# Designing a minibinder against a Sphingomonas LprI-like protein

The target is the lysozyme inhibitor LprI-like N-terminal domain-containing protein from Sphingomonas.

Target sequence: MRRVILIAGALSAAPAAAQSASDYRAADTQLNAAYRTVMARMQQIDRGTKPSDLPAPERSGPTYAQALLASQRAWLAYRDANCRAFSYEYRGGSAQGLSNRVCLTRVTRARTAELRQMQSIFAPK

Starting binder sequence: SRSKRALDDIMSLAEKKAENGGVTIEEFRKVLEKHGFEVSDSYLEQIQKAMTTDAEAFLNLILSLS

Computed backbone of the complex, before any changes:
Amino acid sequence: MRRVILIAGALSAAPAAAQSASDYRAADTQLNAAYRTVMARMQQIDRGTKPSDLPAPERSGPTYAQALLASQRAWLAYRDANCRAFSYEYRGGSAQGLSNRVCLTRVTRARTAELRQMQSIFAPK
Amino acid sequence: SRSKRALDDIMSLAEKKAENGGVTIEEFRKVLEKHGFEVSDSYLEQIQKAMTTDAEAFLNLILSLS
Repeated sequence: MRRVILIAGALSAAPAAAQSASDYRAADTQLNAAYRTVMARMQQIDRGTKPSDLPAPERSGPTYAQALLASQRAWLAYRDANCRAFSYEYRGGSAQGLSNRVCLTRVTRARTAELRQMQSIFAPK
Repeated sequence: SRSKRALDDIMSLAEKKAENGGVTIEEFRKVLEKHGFEVSDSYLEQIQKAMTTDAEAFLNLILSLS
């Protein structure tokens, strides 16, 4: 029987599965950092906002922090549902988990960019 | 599609061989050839690099086969 010597840099789809988990963890870390930064800014704005600064309809609406939190929760639900649907190309197959994590990573990175844009918009002058 | 079935076969083979040193590059080529894809050494190098650096790039390289 011929023995095949593996080349460094591993030629198994198992490395791809491990890489997809690592990619997602990195994306999740960056998302959480971006979210915390914007949330801290929203809370700062809320502390500086008096009710008399707002027209009456806005006084009963969500605070800056509450609006961001609601936005993040809606995005998370969307992300999970959307990536589940995308993973159904491989439903029940060996590649489903890889497909799902690739989608989660892509969408999470896009949200991080949106949060960083929001940070810029709300930055102190 | 053929690329989708090839990817499923690759992932299935990797599960089988996880405790036996994994899938070699020639086994990888053979799975692709089984599904009708002739791939260059350069293409396999791209797949090999992506497998350990960018899982989306790996997925896209396989799925772009026609």

Nothing here is measured in a lab: every structure and every outcome is a computer prediction.

## Trial 1

The starting binder, our first template, has no reliable placement on the target. Would it bind less well with valine in place of Asp8 in helix 1 and tryptophan in place of Gly21 in a loop?

Yes, it is predicted to bind less well, so the template stays. The variant cannot be placed reliably either, leaving no contacts to explain why.

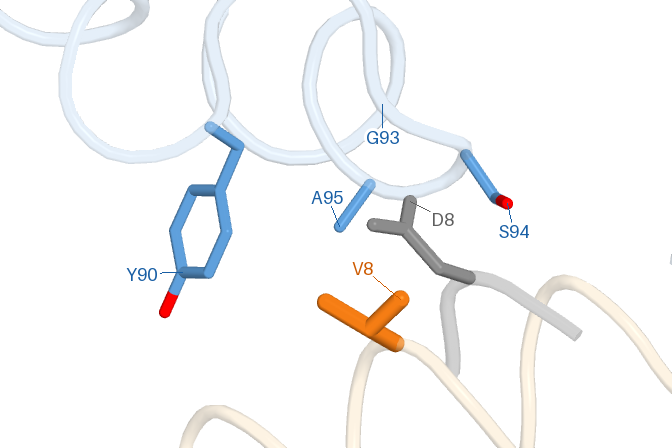
Valine (orange) in place of binder Asp8 (gray), with target Tyr90, Gly93, Ser94 and Ala95 (blue). These views use one predicted model apiece and draw its polar contacts as dashes; the text follows the consensus of the predictions, so the two can differ.

## Trial 2

Do leucine in place of Lys4 in helix 1 and tryptophan in place of Phe58 in helix 4 make this a weaker binder?

Yes, the prediction is a weaker binder, and both are dropped. With its position still uncertain, neither replacement can be tied to a contact.

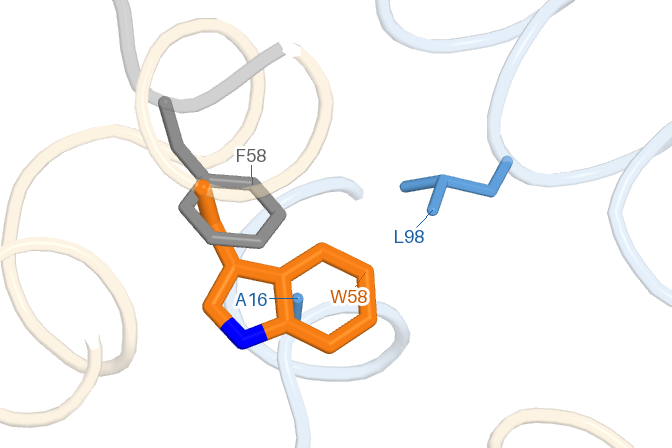
Tryptophan in place of binder Phe58, with target Ala16 and Leu98.

## Trial 3

How does the binder fare with valine in place of Lys4 and arginine in place of Leu7, which move a positive charge along helix 1?

It is predicted to fare worse, and the template stands. No dependable interface emerges to suggest a reason.

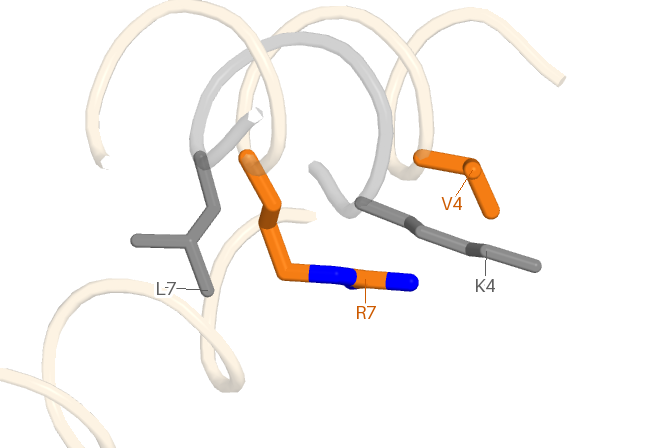
Arginine in place of Leu7 and valine in place of Lys4, with the old binder laid onto the new pose.

## Trial 4

Would the binder hold the target less well with glycine in place of Lys4 in helix 1 and phenylalanine in place of Glu56 in helix 4?

Yes, less well by prediction, so neither is kept. Glycine tends to loosen helices, but without a trustworthy placement that explanation is a guess.

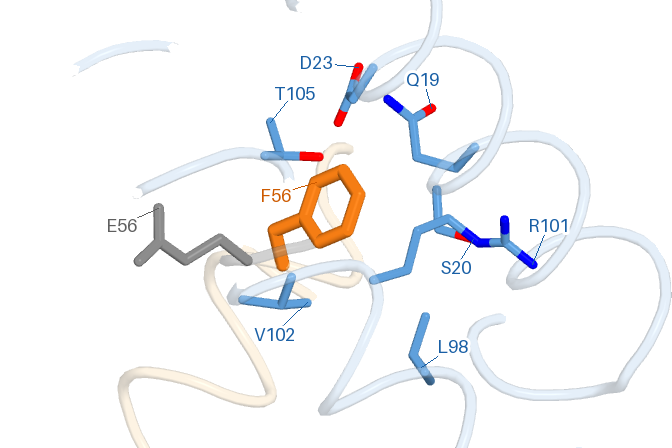
Phenylalanine in place of binder Glu56, with target residues including Asp23, Leu98 and Val102.

## Trial 5

Is the binder weaker with glutamine in place of Asp8 and serine in place of Ala14, both in helix 1?

It is predicted to be stronger, in fact, and becomes the template. The binder now has a definite position. Its Gln8 rests against target Tyr90, Gly93 and Ala95, and hydrogen bonds to Ser94 and to the backbone of Ser94 and Ala95. Binder Ser14 makes no lasting contact. Glutamine's longer, neutral side chain plausibly suits this exposed target backbone, though the two replacements are not tested apart.

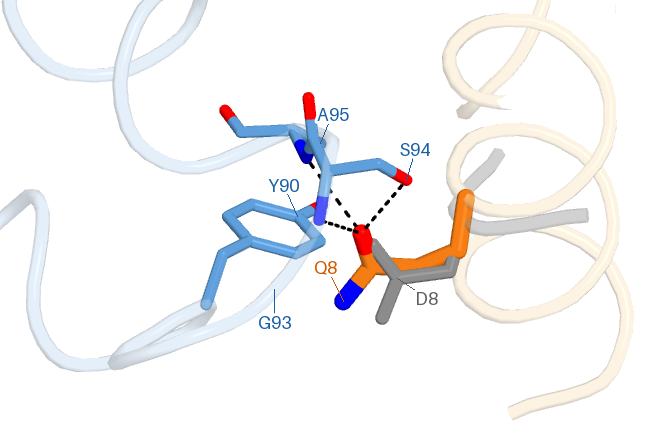
Glutamine in place of binder Asp8, with target Tyr90, Gly93, Ser94 and Ala95.

## Trial 6

Binder Thr52 in helix 3 only grazes target Gln19, and Leu63 in helix 4 grazes target Tyr90. How does the design fare with asparagine in place of Thr52 and glutamate in place of Leu63?

It fares better in the prediction, and both are kept. Asn52 hydrogen bonds to the backbone of target Ala14, Glu63 hydrogen bonds to target Tyr90, and binder Leu7 now meets target Leu98. These gains may outweigh the cost of bringing Glu63 near the target's similarly charged Glu89.

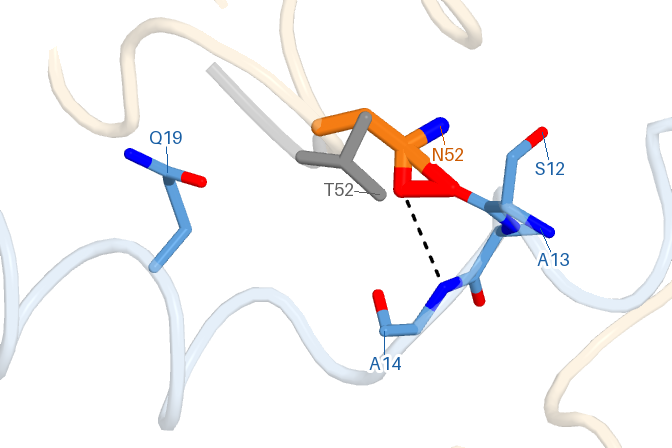
Asparagine in place of binder Thr52, with target Ser12, Ala13, Ala14 and Gln19.

## Trial 7

In helix 1, binder Gln8 hydrogen bonds around target Ser94, and binder Ser14 now leans on target Pro15. Would tryptophan in place of both Gln8 and Ser14 make the design bind less well?

Yes, far less well by prediction, and the pair is discarded. The binder loses its defined position. Two bulky rings may not fit here, and tryptophan is unlikely to reproduce glutamine's hydrogen bonds.

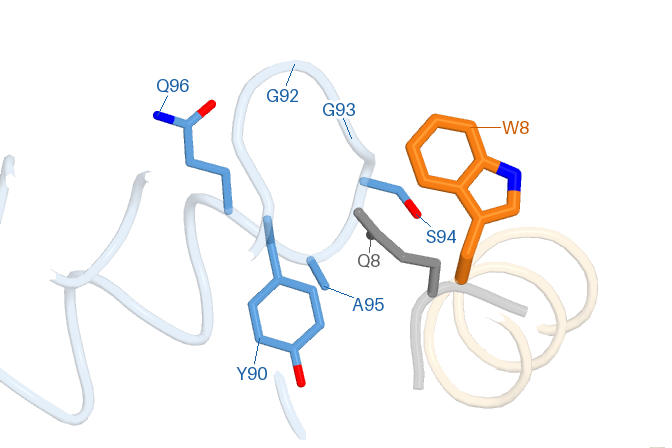
Tryptophan in place of binder Gln8, with target residues including Tyr90, Ser94 and Ala95.

## Trial 8

Binder Asn52 bonds to the backbone of target Ala14, while Glu56 lies against target Val102 and forms a salt bridge with target Arg106. Do glutamine in place of Asn52 and proline in place of Glu56 weaken the binder?

Yes, it is predicted to be far weaker, so the template stays. No reliable placement remains. Proline cannot make the salt bridge and may distort helix 4, while the longer glutamine may miss the backbone bond.

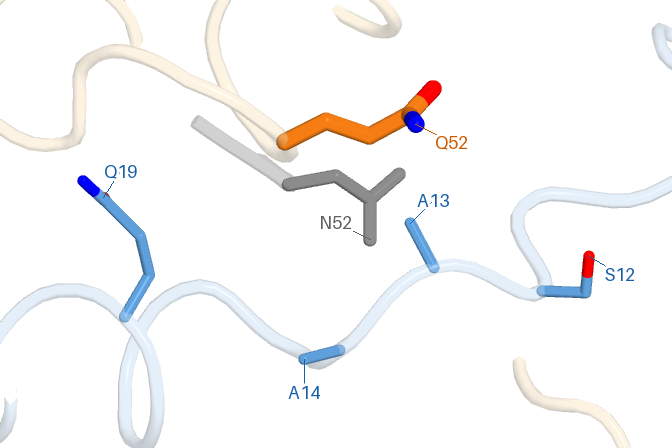
Glutamine in place of binder Asn52, with target Ser12, Ala13, Ala14 and Gln19.

## Trial 9

The binder's loop residue Gly22 brushes target Ala10 and Ala13, and its Glu63 hydrogen bonds to target Tyr90. How does it fare with phenylalanine in place of Gly22 and asparagine in place of Glu63?

It is predicted to fare worse, and neither is kept. Phe22 settles against target Ser12 and Pro15, and the backbone of binder Ser12 bonds to target Ser94. However, Asn63 hardly reaches Tyr90, and binder Met11 loses target Ala16. The losses seem to matter more than the gains.

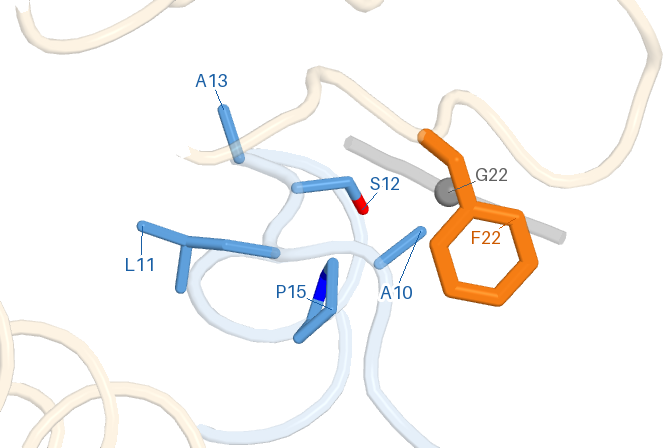
Phenylalanine in place of binder Gly22, with target residues including Ser12 and Pro15.

## Trial 10

Binder Asp54, in a loop, sits near the like charge of target Asp23, and Phe58 in helix 4 presses on target Ala16 and Leu98. Would glycine in place of Asp54 and arginine in place of Phe58 reduce binding?

Yes, predicted binding falls sharply, and the template stands. The variant has no dependable position. Putting a charge into a hydrophobic contact probably costs more than any relief from repulsion, though glycine may also loosen the loop.

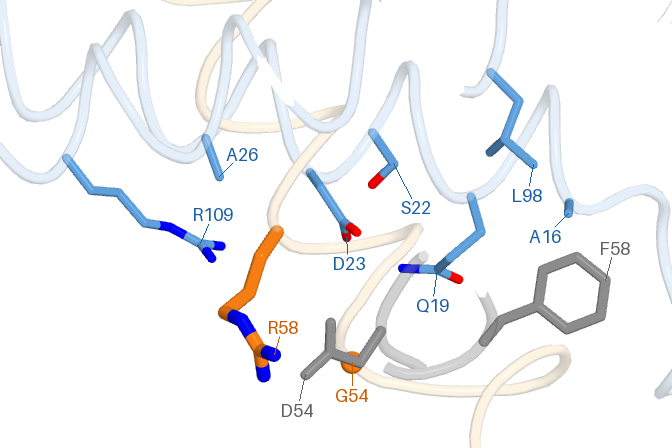
Arginine in place of binder Phe58 and glycine in place of Asp54, laid onto the earlier pose, with target residues including Ala16, Asp23 and Leu98.

## Trial 11

Binder Met11 in helix 1 nestles among target Ala16, Ala17, Ser94, Ala95 and Leu98, while Gly22 skims target Ala10 and Ala13. Is the binder weaker with alanine in place of Met11 and phenylalanine in place of Gly22?

Yes, far weaker in the prediction, and both are dropped. Its placement becomes uncertain. Because the Phe22 variant in trial 9 keeps a defined position, suspicion falls on alanine, which is probably too short to fill methionine's space.

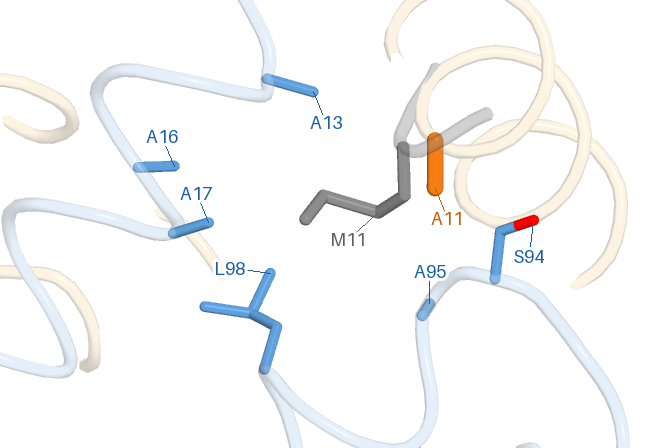
Alanine in place of binder Met11, with target residues including Ala16, Ala95 and Leu98.

## Trial 12

The binder's loop residue Val23 just reaches target Ala13, and its Met51 in helix 3 lies on target Ala13 and Ala16. How does it fare with leucine in place of Val23 and glutamine in place of Met51?

It is predicted to fare better and becomes the template. Leu23 has no stable target contact. Gln51 sits against target Pro15 and Ala16, bonding backbone to backbone with Ala16. Binder Leu7 loses target Leu98, and Met11 loses target Ala17. The new bond may compensate, although it does not use glutamine's side chain.

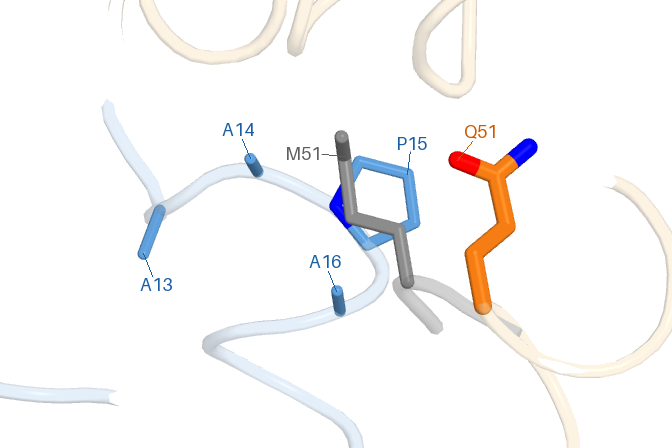
Glutamine in place of binder Met51, with target Ala13, Ala14, Pro15 and Ala16.

## Trial 13

Binder Asn52 now only brushes target Pro15 and Gln19, while Glu56 still engages target Val102 and Arg106. Would the design bind less well with aspartate in place of Asn52 and alanine in place of Glu56?

Yes, it is expected to bind far less well, so neither is kept. Asp52 makes the same faint contacts, but Ala56 merely grazes target Asp23 and Val102. The binder shifts, losing Met11's packing and Gln51's backbone bond with target Ala16. As in trial 8, the missing salt bridge is a likely cause, but both trials also alter position 52.

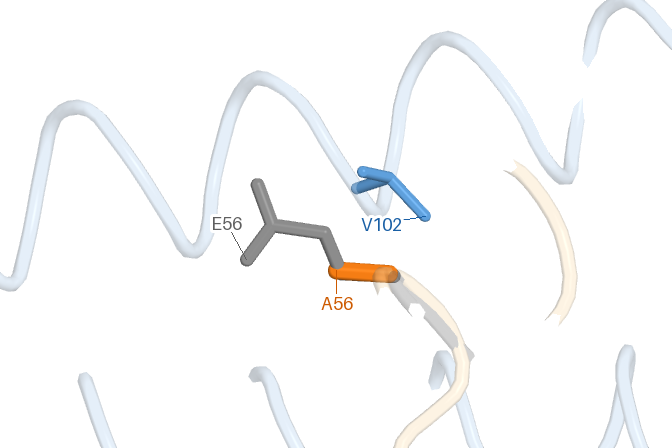
Alanine in place of binder Glu56, with target Val102 and the old binder laid onto the new pose.

## Trial 14

Binder Lys4 lies along target Glu89 and Tyr90, forming a salt bridge with Glu89, and Leu7 touches target Tyr90 and Ala95. Do tyrosine in place of Lys4 and phenylalanine in place of Leu7 weaken the binder?

Yes, it is predicted to be far weaker, and the template stays. The variant cannot be placed with confidence. Tyrosine gives up the charge pairing, and the two rings may crowd Tyr90.

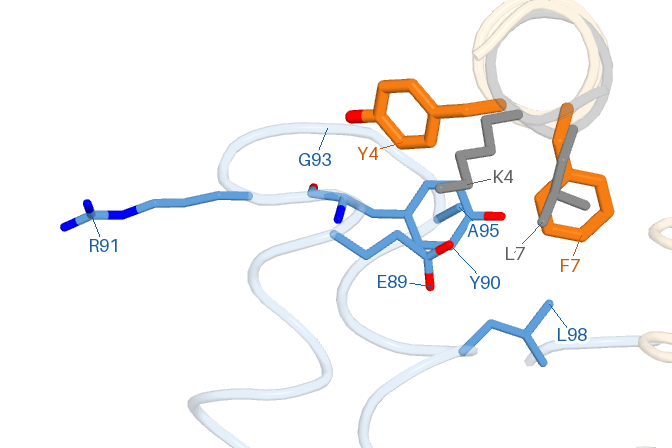
Tyrosine in place of binder Lys4 and phenylalanine in place of Leu7, laid onto the earlier pose, with target residues including Glu89, Tyr90 and Ala95.

## Trial 15

Binder Ser12 in helix 1 scarcely meets target Ser94, and Tyr43 in helix 3 has no consistent target contact. How does the design fare with lysine in place of Ser12 and threonine in place of Tyr43?

It fares better by prediction, and both are carried forward. Lys12 lies against Ser94, while Thr43 stays out of steady contact. Binder Met11 regains target Ala17 and Glu15 meets target Ala14, although Gln8 loses target Gly93 and some hydrogen bonding. Helix 1 may be seated more favorably overall.

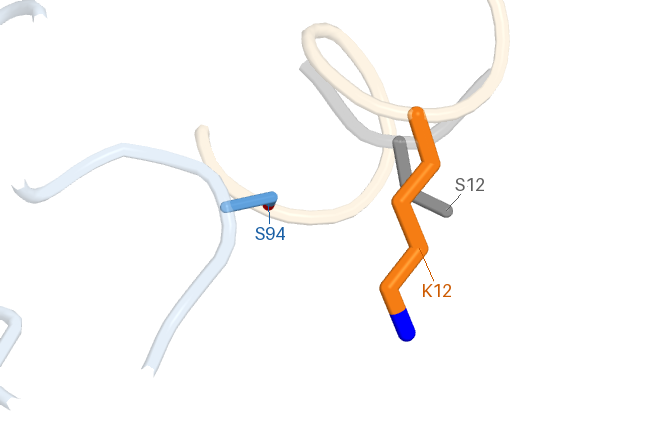
Lysine in place of binder Ser12, with target Ser94.

## Trial 16

Neither Ile25 nor Leu32, in the binder's helix 2, touches the target steadily. Would valine in place of Ile25 and phenylalanine in place of Leu32 make it bind less well?

No, it is predicted to bind better, and this becomes the template. Neither new residue makes a lasting target contact, and binder Gln8 loses its bond to the backbone of target Ser94. The contacts do not explain the gain; altered packing within the binder is one possibility.

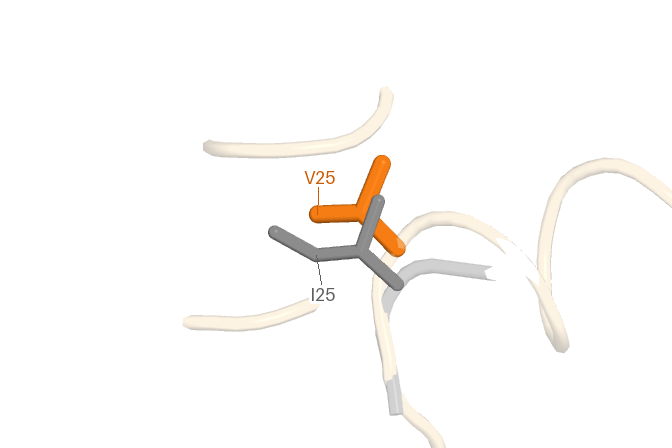
Valine in place of binder Ile25, with no target residue close enough to draw.

## Trial 17

In helix 1, binder Ser14 grazes target Ala14 and Pro15, and binder Ala18 skims target Ser12, Ala13 and Pro15. Is the binder weaker with alanine in place of Ser14 and methionine in place of Ala18?

Yes, weaker in the prediction, so both are dropped. The new alanine rests on target Ala14, but binder Glu15 loses its contact there, and Met18 finds no steady partner. The exchange apparently does not pay.

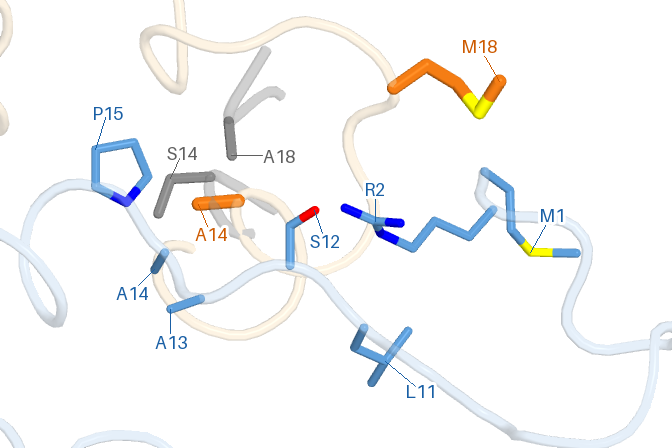
Alanine in place of binder Ser14 and methionine in place of binder Ala18, with target residues including Ala13, Ala14 and Pro15.

## What the predictions favor

The best design is the template from trial 16, predicted to be far better than the start and to form a well-defined interface. It carries the replacements Gln8, Lys12, Ser14, Leu23, Val25, Phe32, Thr43, Gln51, Asn52 and Glu63.

Final binder sequence: SRSKRALQDIMKLSEKKAENGGLTVEEFRKVFEKHGFEVSDSTLEQIQKAQNTDAEAFLNLIESLS

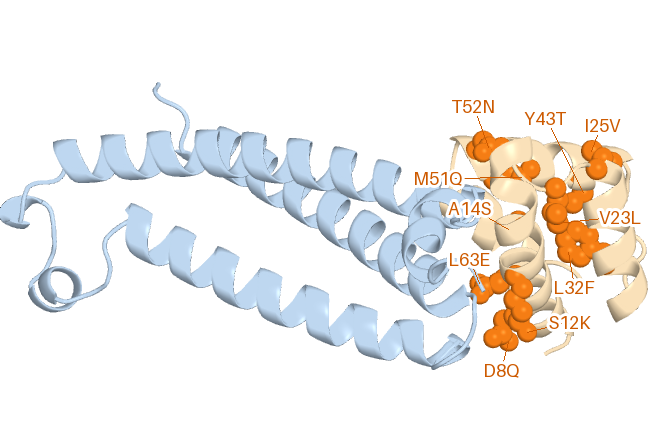
The final complex, with the target pale blue, the binder pale orange and side chains that differ from the start as orange spheres.

Because replacements come in pairs, each position's preference is an inference. The predictions favor a hydrophobic center on binder helices 1 and 4: Met11 and Phe58 against target Ala16 and Leu98, Leu7 against target Tyr90 and Ala95, and the untested Leu59 against target Val102.

Around that center they favor matched polar groups. The binder's positive Lys4 pairs with target Glu89, its negative Glu56 pairs with target Arg106, and its Glu63 hydrogen bonds to target Tyr90. Long, flexible side chains suit positions 8 and 12 beside target Ser94. The backbones of binder Gln51, Thr53 and Ala55 bond to target Ala16, Gln19 and Asp23, respectively.

The predictions disfavor variants that put bulky rings at binder positions 4, 7, 8 or 14, shrink Met11, place a charge at 58 or give up either salt bridge.